User: The target is a nuclear transport factor 2 family protein from Roseateles.

Target sequence: MSTERIAFFIALETCVWQALTLGDVKAYKALLAPEFLGVYPSGFASLAENLTPFEQAPGFAPSYVLSEARIMELAPDLVMLSYKAVFQRVADAQAKAMYVSSLWRRQEGGNWVNIFSQDSLANAGTNEK

Starting minibinder: QKLKVYIYPLPSGNAPIPVNGGGEVEVTIVLNFPDDDDDDDDPFLAQIKQIYRILKNQFGVTPEEFKEILKEVLQ

Predicted starting complex, target first:
Amino acid sequence: MSTERIAFFIALETCVWQALTLGDVKAYKALLAPEFLGVYPSGFASLAENLTPFEQAPGFAPSYVLSEARIMELAPDLVMLSYKAVFQRVADAQAKAMYVSSLWRRQEGGNWVNIFSQDSLANAGTNEK
Amino acid sequence: QKLKVYIYPLPSGNAPIPVNGGGEVEVTIVLNFPDDDDDDDDPFLAQIKQIYRILKNQFGVTPEEFKEILKEVLQ
């Protein structure tokens, strides 16, 4: 397993988090495939469905920490990255944690796009109940 | 607060992914940004620059370390 390959894919994922934090719609759209599927506790979302709340709620800028990254090499052009995200919205008193799996596919031009992402809620603190 | 990347071995039970690309090839990667007027036409180059900024600014990666990361991705 290559430490360098994991660093590359966590950096790709961080580009998505940075776009969300900054409200950078152009950067976000460039990182996701047109056929993107998101799977969230609230249900399924397409790229277009993710863009609607993104564009309607500017100014939200969560802090985040990504950790515990690992990859599965499914094919030369297809990599699944899994990691833990701990984040806190500015208005929230508590951080939240998720375990995330993101599927990255290399395009013919050599760039990578996110075609799938699934979130699982996790306990960011000890006593979340 | 510093960003941290934790790296773990692949879990057991993963499908094996051979990395046999047709011989041993030494790839020399040169980071060269000769023009700053525009580089928007190459989505690969744009993405590499974006990734480098993240790794440098949030993870403290040096240019030498980034060259090694690129070698592993481009093979």

Model: All structures and effects on binding here are a prediction model's best guesses, not measurements.

User: Assume V5S is introduced. Is binding to the target predicted to drop?

Model: No, it is predicted to rise. The binder's Val5, in a loop, rests against the target's Ile10, whereas serine keeps no steady contact. The binder shifts position, but the contacts don't explain the gain. This design becomes the template.

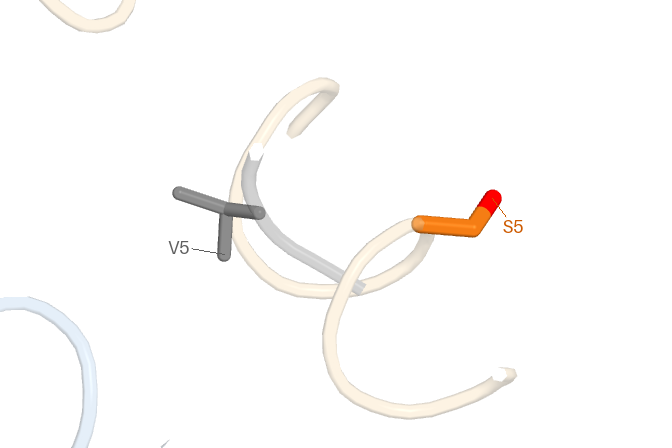
V5S with the old binder overlaid on the new pose; throughout, old side chains are gray, new ones orange and any target residues blue. In every panel, a dashed line is a polar contact in that particular model; the text follows the consensus of the predictions, so the two can differ.

User: Does L3V+F44K+I51V+I69N leave the predicted affinity intact?

Model: No, it drops sharply, and no reliable pose emerges. In the template, Phe44 and Ile51 of helix 2 cover the target's Gly110 and its Phe8, Ala11 and Leu12, respectively. Ile69 of helix 3 meets target Glu4, Ala7 and Phe8, while Leu3 has no steady partner. Smaller or polar side chains probably weaken this hydrophobic packing, though no single change can be blamed.

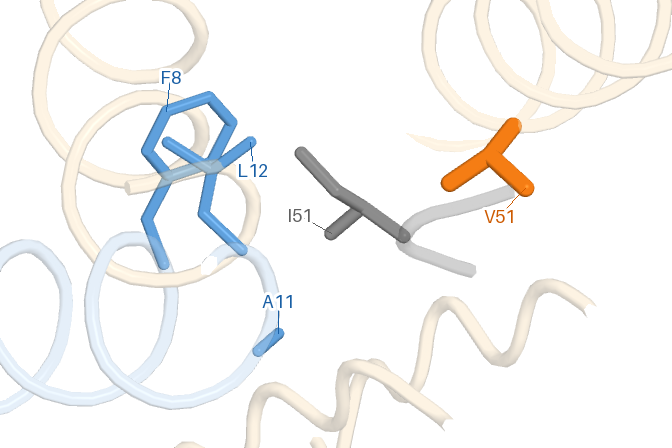
I51V, overlaid on the template's pose, with target Phe8, Ala11 and Leu12.

User: Would the F59Y variant bind weaker than the template, or stronger?

Model: Stronger, the prediction says. Phe59 in binder helix 2 lies against the target's Thr14. Tyrosine keeps that packing and adds a hydrogen bond to the same threonine, which plausibly accounts for the gain, even though the pose shifts and binder Ile48 leaves target Phe8. This is the new template.

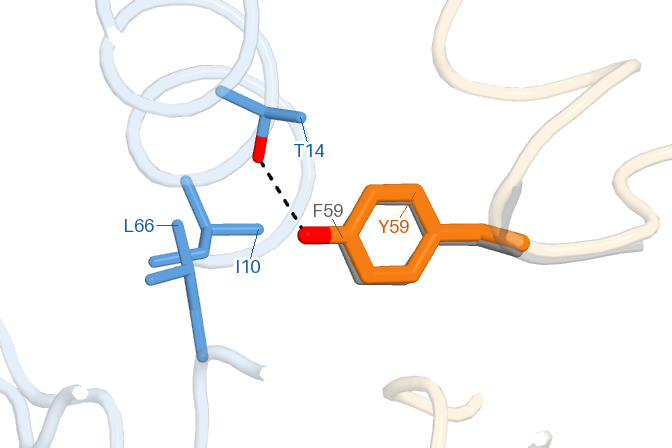
F59Y with target Ile10, Thr14 and Leu66.

User: Assume L31I is made. Is binding predicted to drop?

Model: No, it is predicted to stay about level. Neither side chain at this position in binder helix 1 holds a contact with the target, and their chemistry is similar. The pose moves somewhat, and the template keeps leucine.

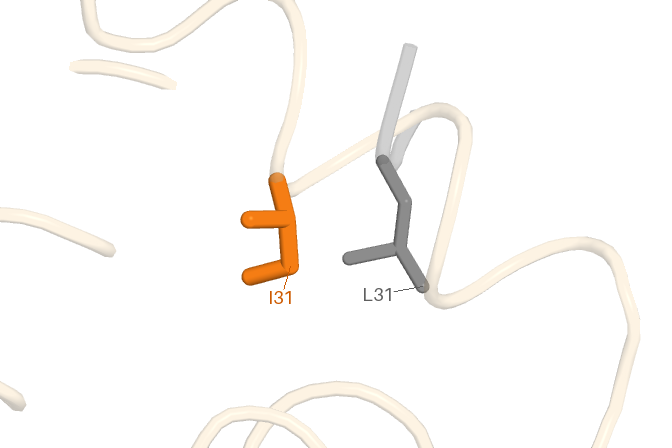
L31I in close-up, with no target residue near enough to draw.

User: Does Q1L+Y8S+P43L+I54A preserve the predicted affinity?

Model: No, it falls steeply, with no trustworthy pose. The binder's loop residues Gln1 and Tyr8 have no steady target contacts, but Pro43 touches the target's Asn111, and Ile54 spans its Ala11, Thr14, Cys15 and Gln18. Alanine is probably too short to cover that stretch of helix, although losing the proline could matter as much.

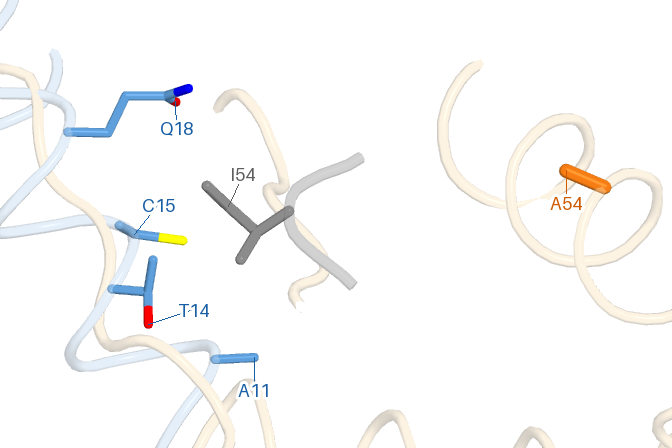
I54A, overlaid on the template's pose, with target Ala11, Thr14, Cys15 and Gln18.

User: Would L3W bind weaker or stronger?

Model: Probably neither; the predictions are roughly equal. The binder's loop residue Leu3 has no regular partner, while the larger tryptophan reaches the target's Ala7. In the shifted pose, binder Tyr6 forms backbone hydrogen bonds with target Glu68 and Ala69, and binder Ile7 meets target Thr3. These additions bring no clear benefit, so the template stands.

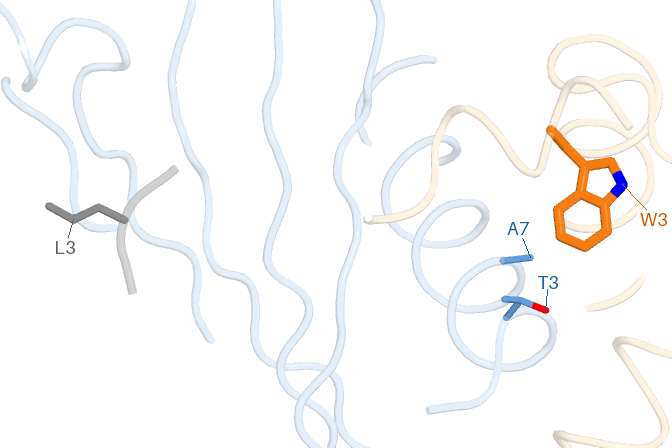
L3W, with the old binder overlaid on the new pose, beside target Thr3 and Ala7.

User: Suppose K2T+N20K+Y59F+I69S is introduced. Is binding predicted to drop?

Model: Yes, heavily, and the model cannot place the binder with confidence. Binder Lys2 and Asn20 are loop residues without steady target contacts. Y59F removes the hydroxyl that bonds to target Thr14, but earlier templates dock with phenylalanine there. Suspicion falls more on I69S, which puts a small polar group where isoleucine covers the target's Ala7 and Phe8, though that change isn't tested alone.

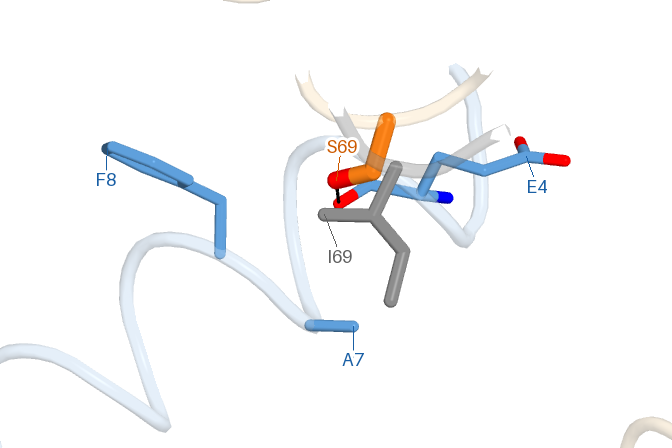
I69S with target Glu4, Ala7 and Phe8.

User: Does P43A leave the modelled affinity intact?

Model: No, this one change lowers it greatly and leaves no dependable pose. The binder's Pro43 sits at the start of helix 2, against the target's Asn111. Its rigid ring may set up the helix in a way alanine cannot. Losing it could also be enough to explain the earlier design containing P43L.

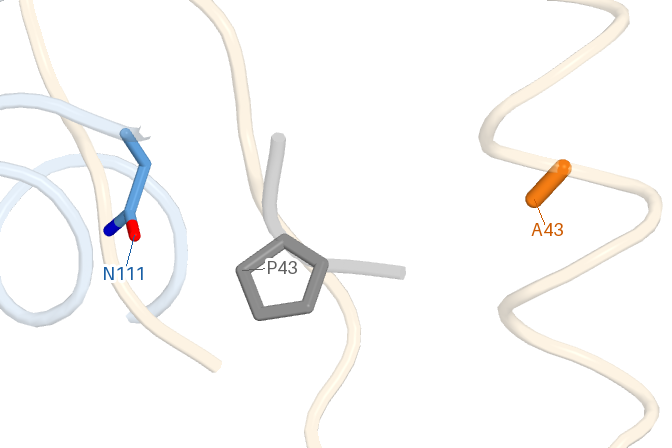
P43A, overlaid on the template's pose, with target Asn111.

User: Would S5A+V19P+Q50I+Q58E bind weaker than the template, or stronger?

Model: Much weaker, by prediction. Binder loop positions 5 and 19 have no steady target contact before or after. In helix 2, Gln50 rests on the target's Cys15, which isoleucine only grazes, while Glu58 keeps glutamine's hydrogen bond to target Tyr64 and adds one to Gln18.

As the pose shifts, binder Ile48 and Ile51 gain packing on target Phe8 and Ala11, respectively, but Ile54 loses Cys15 and Gln18. Loosening around Cys15 may outweigh the gains, though the changes can't be separated.

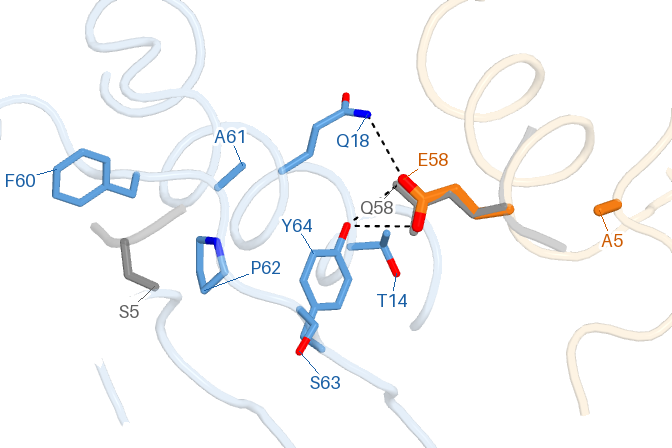
Q58E and S5A with target Thr14, Gln18 and the stretch from Phe60 to Tyr64.

User: Assume L10R is introduced. Is binding predicted to fall?

Model: No, it should hold about level. The binder's Leu10, in a loop, only brushes the target's Val65, and arginine finds no lasting partner in the shifted pose. There seems to be little to lose here, and the template is unchanged.

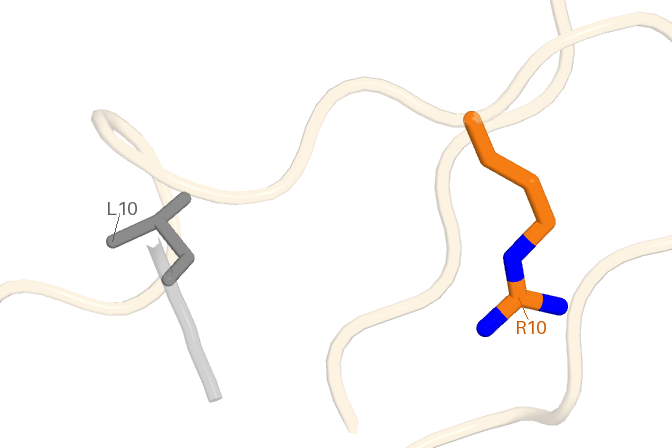
L10R, with the old binder overlaid on the new pose.

User: Does V19Q+Q50V+I54N+V73L leave the predicted affinity intact?

Model: No, it drops a long way, and the pose becomes uncertain. Binder Val19 has no steady contact, but Gln50 lies on the target's Cys15, Ile54 on the patch from Ala11 to Gln18, and Val73 on Phe8. Polar asparagine seems a poor substitute for Ile54's hydrophobic surface, although the other changes may contribute.

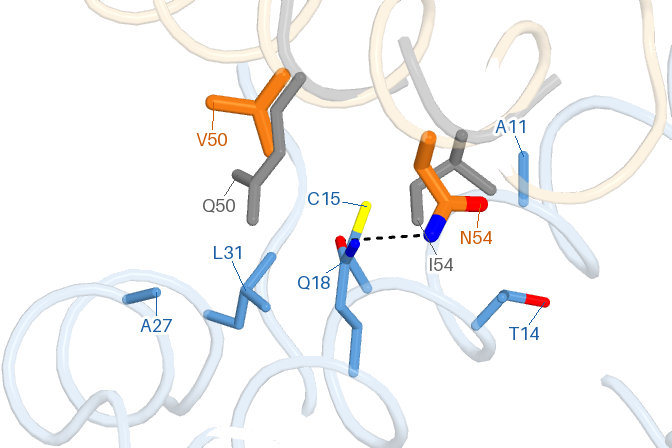
I54N and Q50V with target Ala11, Thr14, Cys15, Gln18, Ala27 and Leu31.

User: Would L10I bind weaker or stronger?

Model: Probably neither, as the two are predicted to be about equal. The binder loses its faint touch on target Val65, while a shift brings its Ile48 onto target Phe8 and its Ile51 onto Ala11. As with arginine, position 10 appears to matter little, and leucine stays.

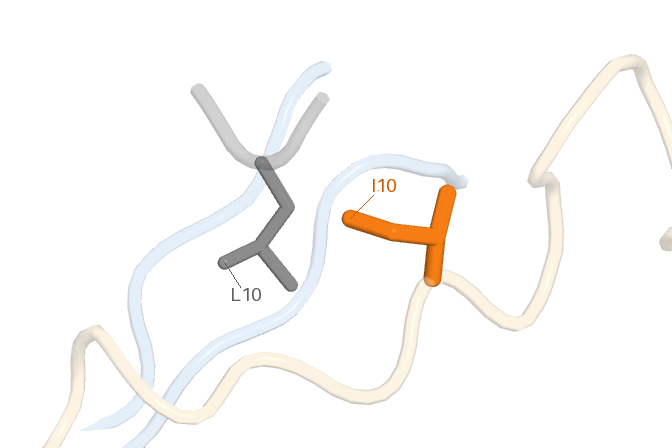
L10I, with the old binder overlaid on the new pose.

User: Assume F33Y+V73G+L74Q+Q75R is introduced. Is binding predicted to drop?

Model: No, it is predicted to rise, and the binder adopts a different pose. Its loop position 33 has no steady target contact either way. At the end of helix 3, Val73's packing on the target's Phe8 gives way to glycine's light contact with Arg5, Phe8, Arg106 and Trp112. Binder positions 74 and 75, previously unengaged, now reach target Arg106: Gln74 skims it and Arg75 makes a backbone hydrogen bond.

Glycine may let the tail settle there, despite Arg75 lying near the like-charged target Arg5, but no change can be credited individually. All four enter the template.

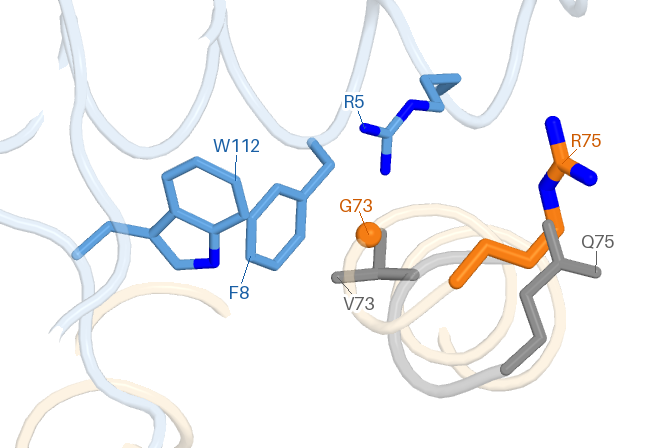
V73G and Q75R with target Arg5, Phe8 and Trp112.

User: Does Q47A keep the predicted affinity intact?

Model: No, it plunges, and no convincing pose remains. Gln47 in binder helix 2 lies against the target's Leu12, Asn111 and Trp112, and hydrogen-bonds to the backbone of Trp112. Alanine has neither the reach nor the amide, so this glutamine looks like an anchor.

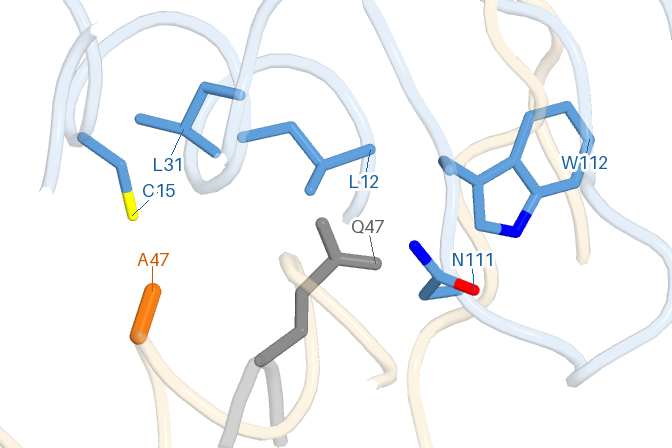
Q47A, overlaid on the template's pose, with target Leu12, Cys15, Leu31, Asn111 and Trp112.

User: Would P43N+I54K+Y59W+E72W bind weaker or stronger?

Model: Far weaker in the prediction, with no settled pose. The binder gives up Pro43, already sensitive alone, and puts a charge in place of Ile54. It also loses Tyr59, which packs on the target's Ile10 and Thr14 and bonds to the latter, and Glu72, which bonds to target Ser2 and lies along Glu4 and Arg5. Bulky tryptophans may fit neither site, but the proline's loss could suffice.

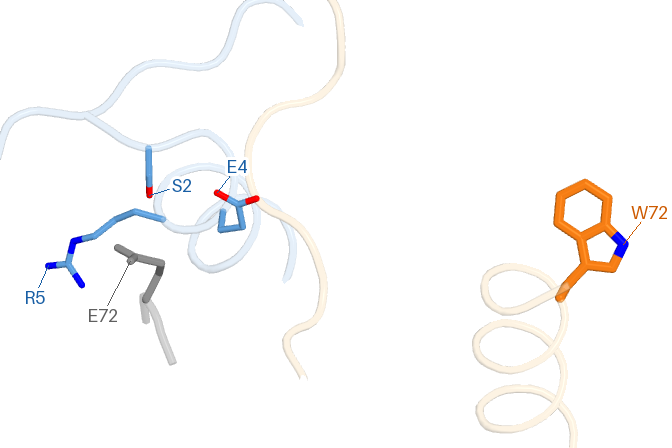
E72W, overlaid on the template's pose, with target Ser2, Glu4 and Arg5.

User: Suppose Q50M is made. Is binding predicted to drop?

Model: No, it is expected to stay about the same. Binder Gln50 contacts the target's Cys15, whereas the flexible, nonpolar methionine reaches its Leu31 instead, apparently an even trade. The shift also takes binder Pro43 off target Asn111, hinting that the proline matters more for shape than for that contact. The template keeps glutamine.

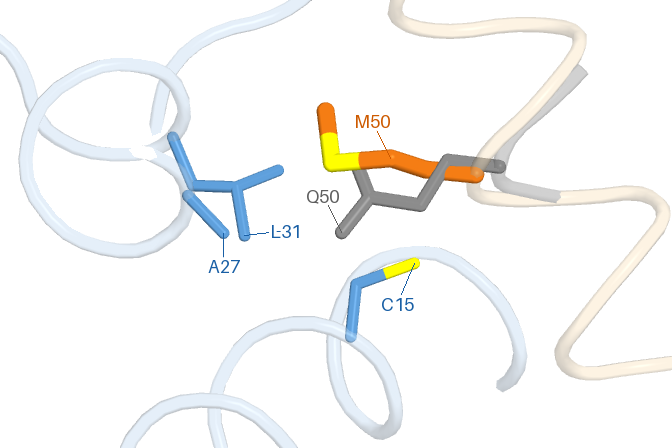
Q50M with target Cys15, Ala27 and Leu31.

User: Does I7V+E68N+Q74N+R75K leave the predicted affinity intact?

Model: No, it drops. Binder position 7 still has no steady contact, and positions 68 and 74 still only brush the target's Glu4 and Arg106, respectively. Lys75 keeps the backbone hydrogen bond to Arg106 and no longer sits close to target Arg5, while binder Gly73 gains a backbone bond to Arg5 as the pose shifts. These contacts don't explain the loss, and the template stays.

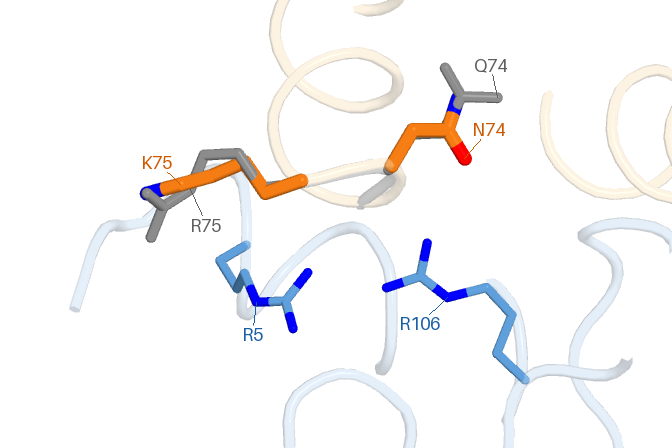
R75K and Q74N with target Arg5 and Arg106.

User: Which design comes out best overall?

Model: The one carrying V5S+F33Y+F59Y+V73G+L74Q+Q75R, which is predicted to bind far better than the start, with a confidently modelled interface.

Its sequence: QKLKSYIYPLPSGNAPIPVNGGGEVEVTIVLNYPDDDDDDDDPFLAQIKQIYRILKNQYGVTPEEFKEILKEGQR

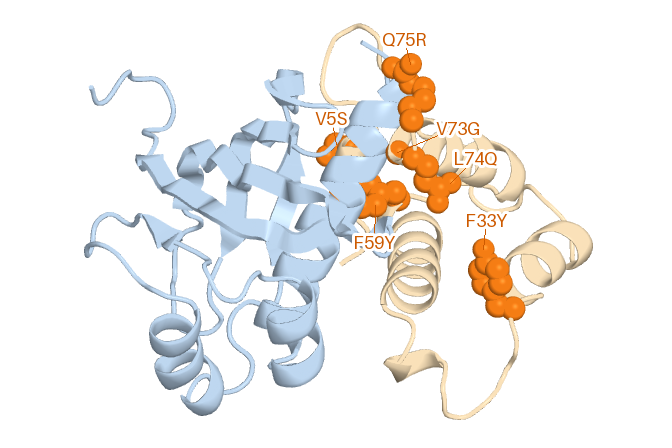
The final complex, with the target pale blue, the binder pale orange and side chains that differ from the start as orange spheres.

User: What does this target want from a binder?

Model: The predictions favor hydrophobic cover for the target helix running through Phe8, Ala11, Leu12, Thr14 and Cys15, supplied by binder Ile51, Ile54, Leu55 and Ile69. The clearest single-change evidence supports a rigid proline at binder position 43, glutamine at 47 to reach the backbone of target Trp112, and tyrosine at 59 to both pack against and bond to target Thr14.

Around these, the best model has binder Phe44 on target Gly110, Gln58 bonded to target Tyr64, Glu72 bonded to target Ser2, and Asp40 in a salt bridge with target Lys26. The predictions also prefer serine to valine at binder position 5 and, as a group with Tyr33, a Gly73, Gln74 and Arg75 tail beside target Arg106. Binder positions 3, 10, 31 and 50 tolerate the single changes tried.

Avoid trimming Pro43 or Gln47 to alanine. Smaller or polar residues at 44, 51, 54 and 69 also look unfavorable, though that evidence comes only from combined changes, and extra contacts alone don't guarantee better predicted binding.